Researcher: The target is a type II toxin-antitoxin system RelE/ParE family toxin from an unclassified Rhizobium.

Its sequence is: MAEFVVVISDRAKADIAEIVSYLVPRAGRQIAHTYVDEIIDYCLGFSLFPNRGTVVGTKHNMRAVGFNRQATIVFRVGRGQVTILRIFHRGRNIELDEI

The starting minibinder, 94 residues long, is: SIEEEVRRAVEQLRRIAEAEGIDATKAERFFELLARSRRGRQLLLDALEELAESGEDGREVLRKMFILAKRSKALRSVLRRYEAQGGDAEEFLQ

Computed backbone of the complex, before any changes:
Amino acid sequence: MAEFVVVISDRAKADIAEIVSYLVPRAGRQIAHTYVDEIIDYCLGFSLFPNRGTVVGTKHNMRAVGFNRQATIVFRVGRGQVTILRIFHRGRNIELDEI
Amino acid sequence: SIEEEVRRAVEQLRRIAEAEGIDATKAERFFELLARSRRGRQLLLDALEELAESGEDGREVLRKMFILAKRSKALRSVLRRYEAQGGDAEEFLQ
């Protein structure tokens, strides 16, 4: 069974921190961390399902996929490694009723 | 809608599990438990898409689903509930 190493880039970590900062005052720490933990957990699954979503940009090894229609994950598939480049929520603030 | 997409995924994955010799009723229960959460719904949709787009057979995709669910902190309660209801992990891992 072929398996990829998943690496979360410094920029994607900053994106996660931004989502947490938005959610904590609105939904509390537990809900905010549960939400981002689910996103991170989904990203780690690219170790076995690396070719999700659609090819983006001018390079064939960059892809974007939606998570529960609330977030977009941009990543690159390389030799034996998936790098998570960015994590955006749908260009909008996360609404509490969407969590 | 995402709800209809998820329902179709559960039905199709159930049929694939049956074709691979996995108890279809137990498999459907696992998939329905997954469908209760954002993470589980995404796993169901990804697995169905992988079956449609990859050269891997249904058993291999189902095995990967179960492995990812086992590794997932977000899905730990799903597996606990599945096993408490008589679910058999070995059927997916063969």

Where does it sit?

Modeller: Mainly its helices 3 and 4 cover a patch around target Y42, L48 and F49, bordered by acidic E3, E38 and D41 and basic R52. All structures and binding effects here come from computation, not experiment. Each trial is compared with the baseline, the best design so far.

Researcher: What comes of the first trial, R to F at position 39 in helix 3 with A to K at loop position 74?

Modeller: The pair is predicted to weaken binding greatly. F39 still touches target D41 and Y42 but cannot form arginine's salt bridge to D41, while K74 meets target E38. Binder E49 also loses its bridge to target R52. These losses may matter, though neither substitution is isolated.

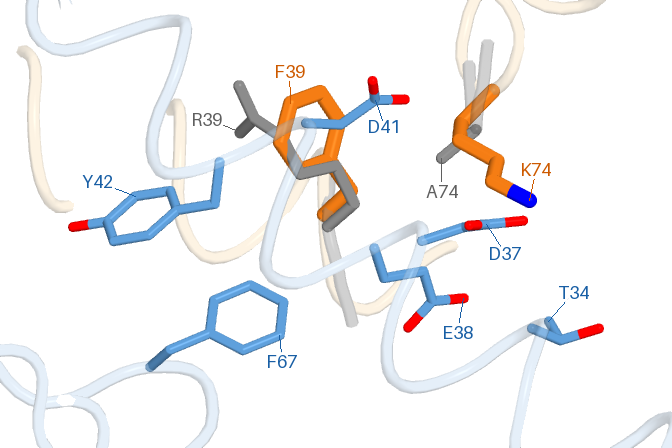
R to F at 39 and A to K at 74 near target E38, D41 and Y42, with old side chains gray, new ones orange and target residues blue. Here and below, any dashes link polar atoms that lie close in one sampled model; the text follows the consensus of the predictions, so the two can differ.

Researcher: And R to M at position 38, in helix 3?

Modeller: The modelled interface deteriorates. Arginine pairs with target E38 and lies against F67 and N68. Uncharged methionine keeps only the N68 contact.

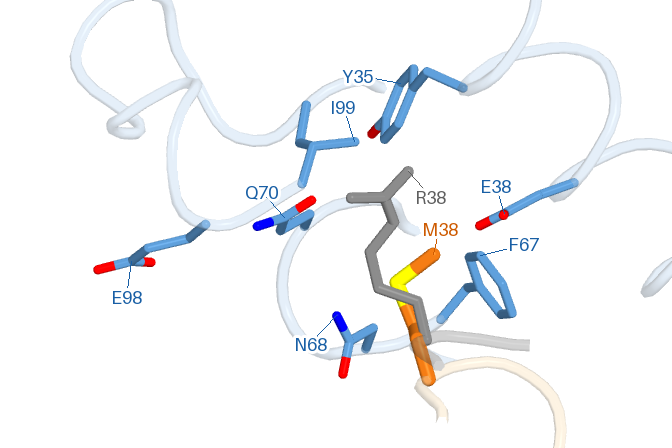
R to M at 38, with target E38, F67 and N68.

Researcher: What about E to D at position 5, in helix 1?

Modeller: Predicted binding is essentially unchanged, so the baseline stays. Neither side chain contacts the target steadily in this comparison.

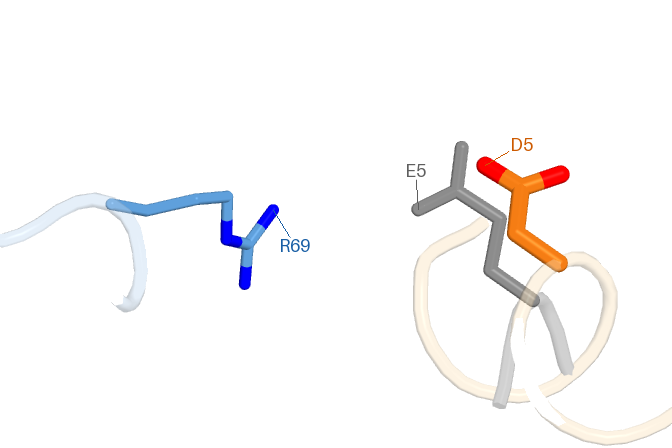
E to D at 5, with target R69.

Researcher: In helix 4, how does R to H at position 71 fare?

Modeller: It is predicted to diminish binding. The salt bridge to target E3 disappears, and histidine, shorter and mostly neutral, finds no lasting partner.

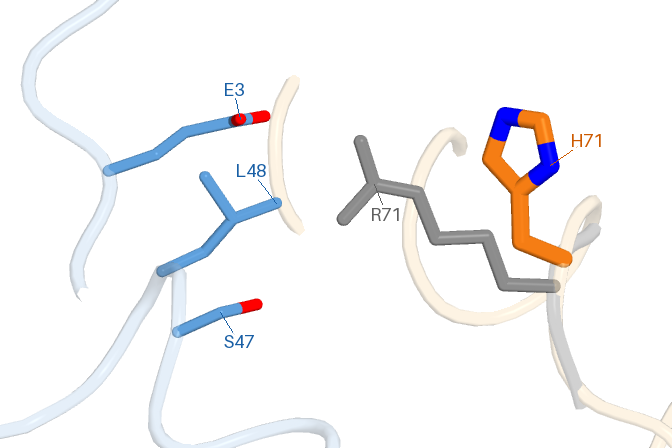
R to H at 71, with target E3, S47 and L48.

Researcher: Next is E to Y at position 50 in helix 3, with E to R at position 60 in helix 4.

Modeller: Together they are predicted to weaken binding. Y50 rests against target F49 and P50, but positions 49 and 50 of the binder both lose their salt bridges to target R52, a plausible cost. Position 60 only grazes target M1 either way.

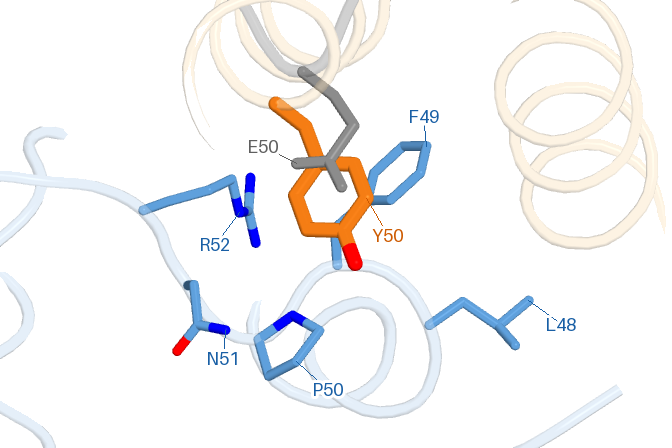
E to Y at 50, with target F49, P50 and R52.

Researcher: What does M to Y at position 65, in helix 4, do?

Modeller: The modelled interface deteriorates. Where methionine hardly reaches target F49, tyrosine contacts it and hydrogen-bonds to target R52. However, binder E49 loses its packing against R52 and E50 its salt bridge, which may outweigh the gain.

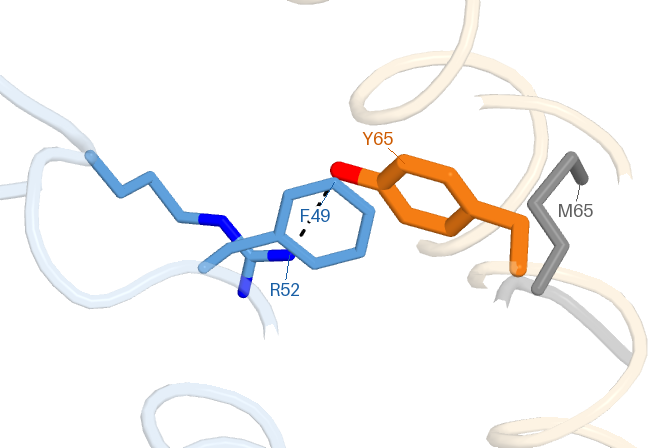
M to Y at 65, with target F49 and R52.

Researcher: And D to Y at position 46, in helix 3?

Modeller: This is predicted to diminish binding sharply. The ring adds contacts with target G45 and F49 but gives up aspartate's hydrogen bond to target Y42. Binder Q42 also loses its bonds to the target backbone, and E49 its salt bridge, suggesting that the bulk disturbs its neighbours.

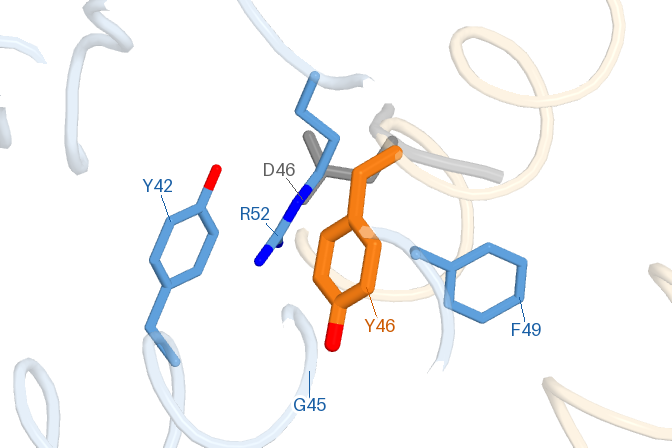
D to Y at 46, with target Y42, G45, F49 and R52.

Researcher: One turn along, what about E to Q at position 49?

Modeller: Predicted binding weakens. Glutamine hydrogen-bonds to target R52 and the backbone of N51 and G53, but neither it nor binder E50 forms a salt bridge with R52. Neutral bonds apparently fail to compensate.

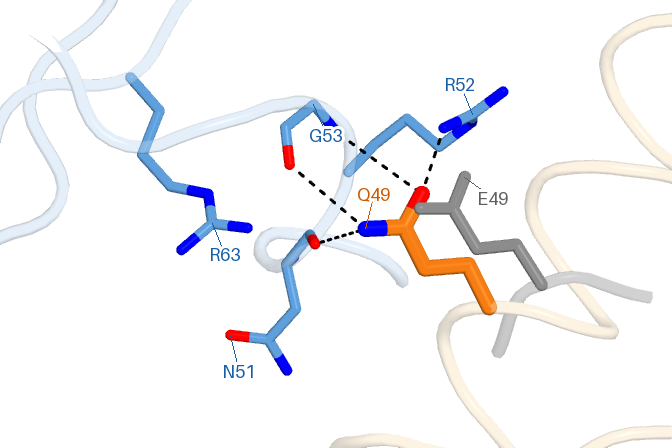
E to Q at 49, with target N51, R52 and G53.

Researcher: How does R to K at position 38 compare with the baseline?

Modeller: It is predicted to diminish binding. Lysine keeps the charge yet, like methionine, loses target E38 and F67 and touches only N68. Arginine's reach and broad guanidinium group probably matter.

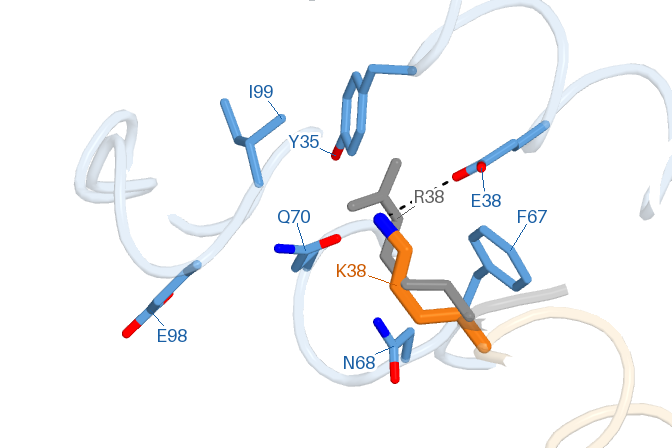
R to K at 38, with target E38, F67 and N68.

Researcher: What of Q to F at position 42 in helix 3, plus L to K at position 68 in helix 4?

Modeller: The modelled interface deteriorates severely. In the baseline, Q42 lies against target Y42 and F67 and hydrogen-bonds to the backbone of G66 and N68, while binder L68 covers target G45, L48 and F49. Phenylalanine cannot make those bonds, but the variant has no reliable placement, and this trial cannot separate the substitutions.

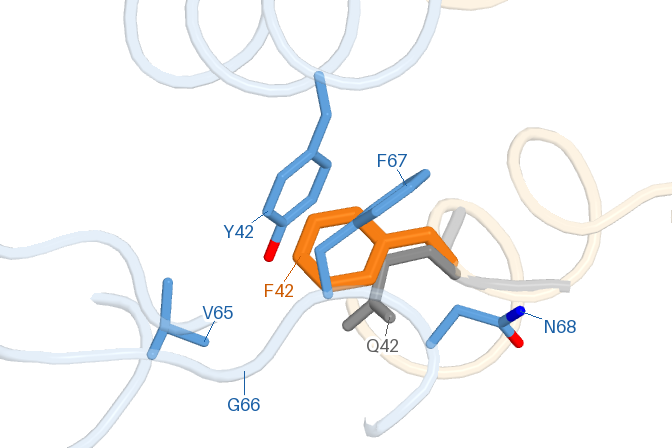
Q to F at 42, laid onto the earlier design's pose, with target Y42, G66, F67 and N68.

Researcher: And E to D at position 49?

Modeller: That is predicted to weaken binding. The shorter acid still touches target R52, but its salt bridge goes, as does that of binder E50. Charge alone seems insufficient here.

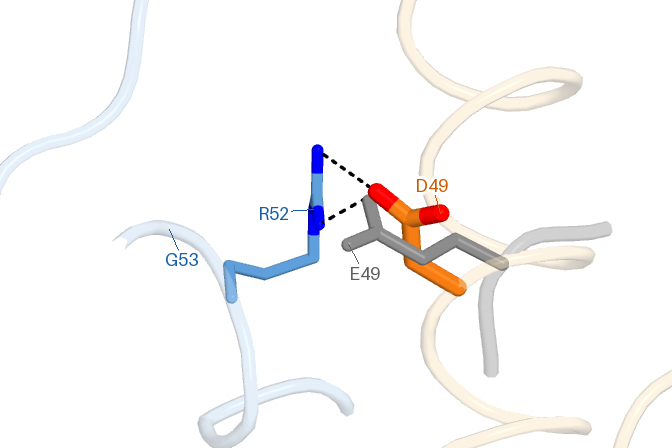
E to D at 49, with target R52 and G53.

Researcher: What happens with L to K at position 68 alone?

Modeller: Predicted binding diminishes drastically, even with Q42 intact. The binder cannot be placed with confidence, so its new contacts are unknown. A positive charge may be poorly suited to leucine's largely nonpolar patch near target R52.

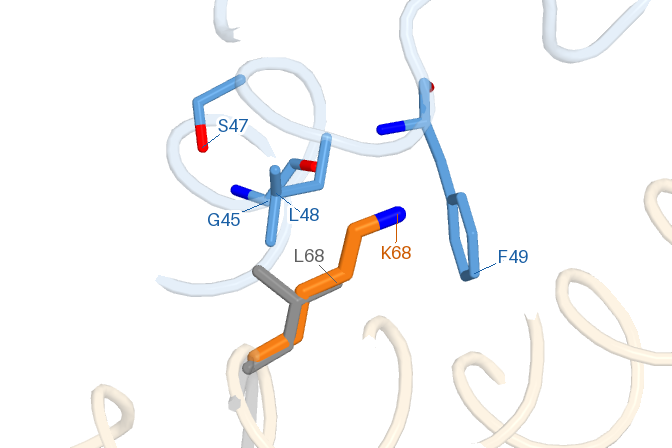
L to K at 68, laid onto the earlier design's pose, with target G45, L48 and F49.

Researcher: Next is I to M at position 2 in helix 1, with E to R at position 53 in helix 3.

Modeller: The pair is predicted to boost binding, and both enter the baseline. M2 keeps isoleucine's contact with target R69 and adds N68. Binder E53 only brushes target N51 and R52, whereas R53 approaches the like-charged target R63. These contacts do not clearly explain the gain, and neither substitution can be credited alone.

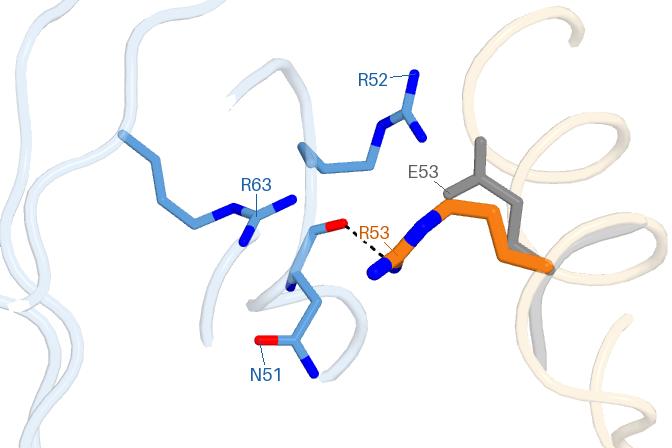
E to R at 53, with target N51, R52 and R63.

Researcher: On that baseline, what does D to E at position 46 do?

Modeller: The modelled interface deteriorates. Glutamate keeps the salt bridge that D46 now makes with target R52 but loses the hydrogen bond to target Y42, perhaps through its extra length. Binder M2 also loses its contacts, and E5 the bridge it has in this baseline to target R69.

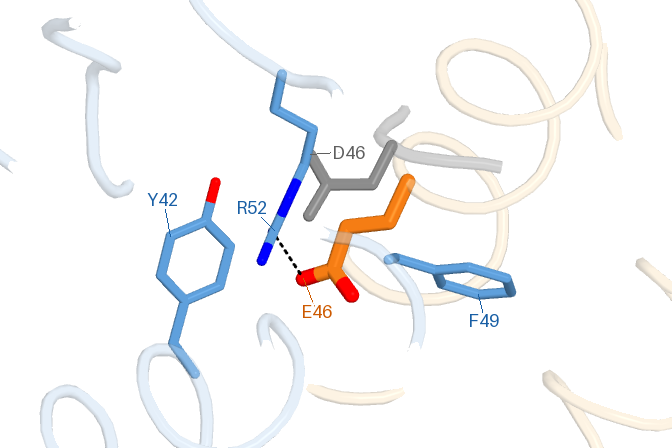
D to E at 46, with target Y42, F49 and R52.

Researcher: And D to N at position 46, with R to G at position 53?

Modeller: They are predicted to weaken binding. N46 touches target R52 without the salt bridge or the bond to target Y42, and binder G53 has no steady partner. The same helix 1 contacts vanish too, so the cause cannot be pinned to one position.

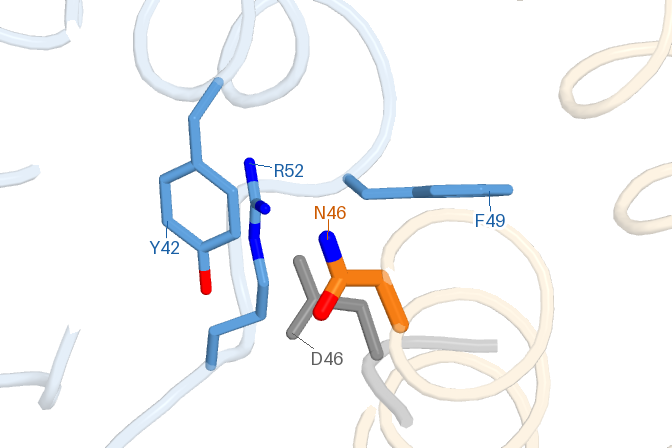
D to N at 46, with target Y42, F49 and R52.

Researcher: How about K to L at position 64, in helix 4?

Modeller: Predicted binding diminishes. Lysine lies along target M1, L48 and F49, while leucine misses L48. Elsewhere, binder D46 loses its bridge to target R52, and binder M65 its contact with target F49.

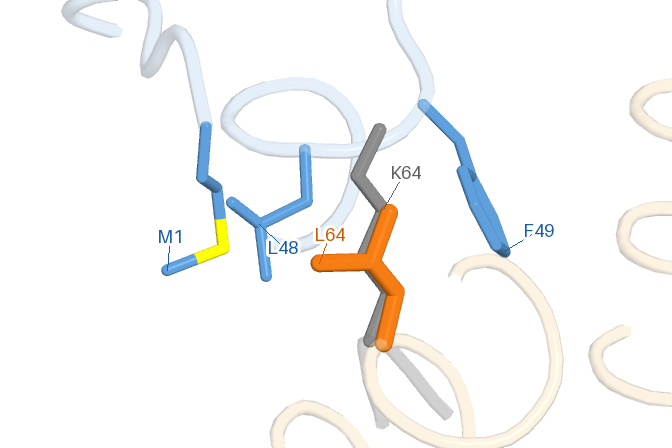
K to L at 64, with target M1, L48 and F49.

Researcher: What follows from L to E at position 68?

Modeller: It is predicted to strengthen binding and joins the baseline. Glutamate keeps the contact with target G45 and trades those with L48 and F49 for a salt bridge to R52. The backbone of binder K73 also gains a hydrogen bond to target D41. Given lysine's result, the sign of the charge appears more important here than hydrophobicity.

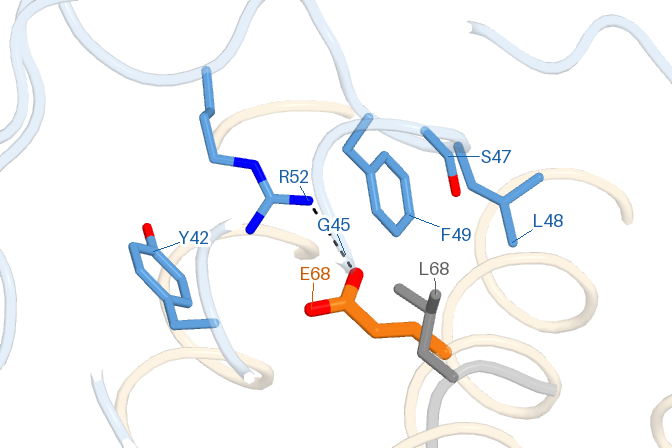
L to E at 68, with target G45, L48, F49 and R52.

Researcher: And K to V at position 64?

Modeller: Predicted binding holds about level, so lysine stays. Valine loses target M1 but retains L48 and F49, although binder V61 no longer touches F49. Lysine and valine both reach L48 where leucine does not, which may explain the difference.

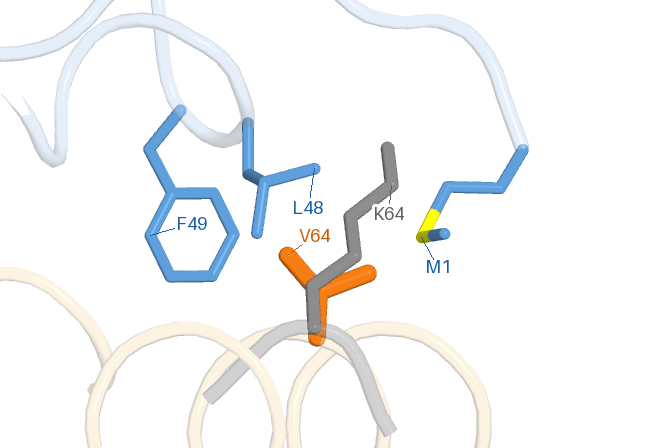
K to V at 64, with target M1, L48 and F49.

Researcher: Which design is best overall?

Modeller: The one carrying I to M at position 2, E to R at position 53 and L to E at position 68. Its interface is confidently modelled, and it is predicted to bind more strongly than the start.

Its sequence is: SMEEEVRRAVEQLRRIAEAEGIDATKAERFFELLARSRRGRQLLLDALEELARSGEDGREVLRKMFIEAKRSKALRSVLRRYEAQGGDAEEFLQ

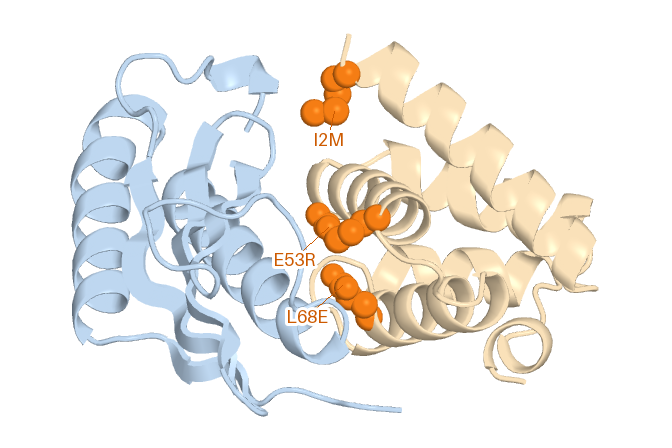
The whole final complex, target pale blue and binder pale orange, with side chains that differ from the start as orange spheres.

Researcher: What does this target want from a binder?

Modeller: The predictions favor acids around target R52: glutamate at binder position 68, and aspartate at 46, which also hydrogen-bonds to target Y42. They favor keeping binder E49 and, less certainly, E50, though neither retains its salt bridge in the final model. Arginines at 38 and 71 suit target E38 and E3, and position 64 appears to need a side chain touching target L48 and F49.

Support for binder R39 facing target D41, for Q42 bonding to the target backbone, and for M2 with R53 comes only from paired substitutions. The predictions disfavor lysine at 68, tyrosine at 46 or 65, and even charge-preserving swaps at 38, 46 and 49, where length and shape seem to count alongside charge.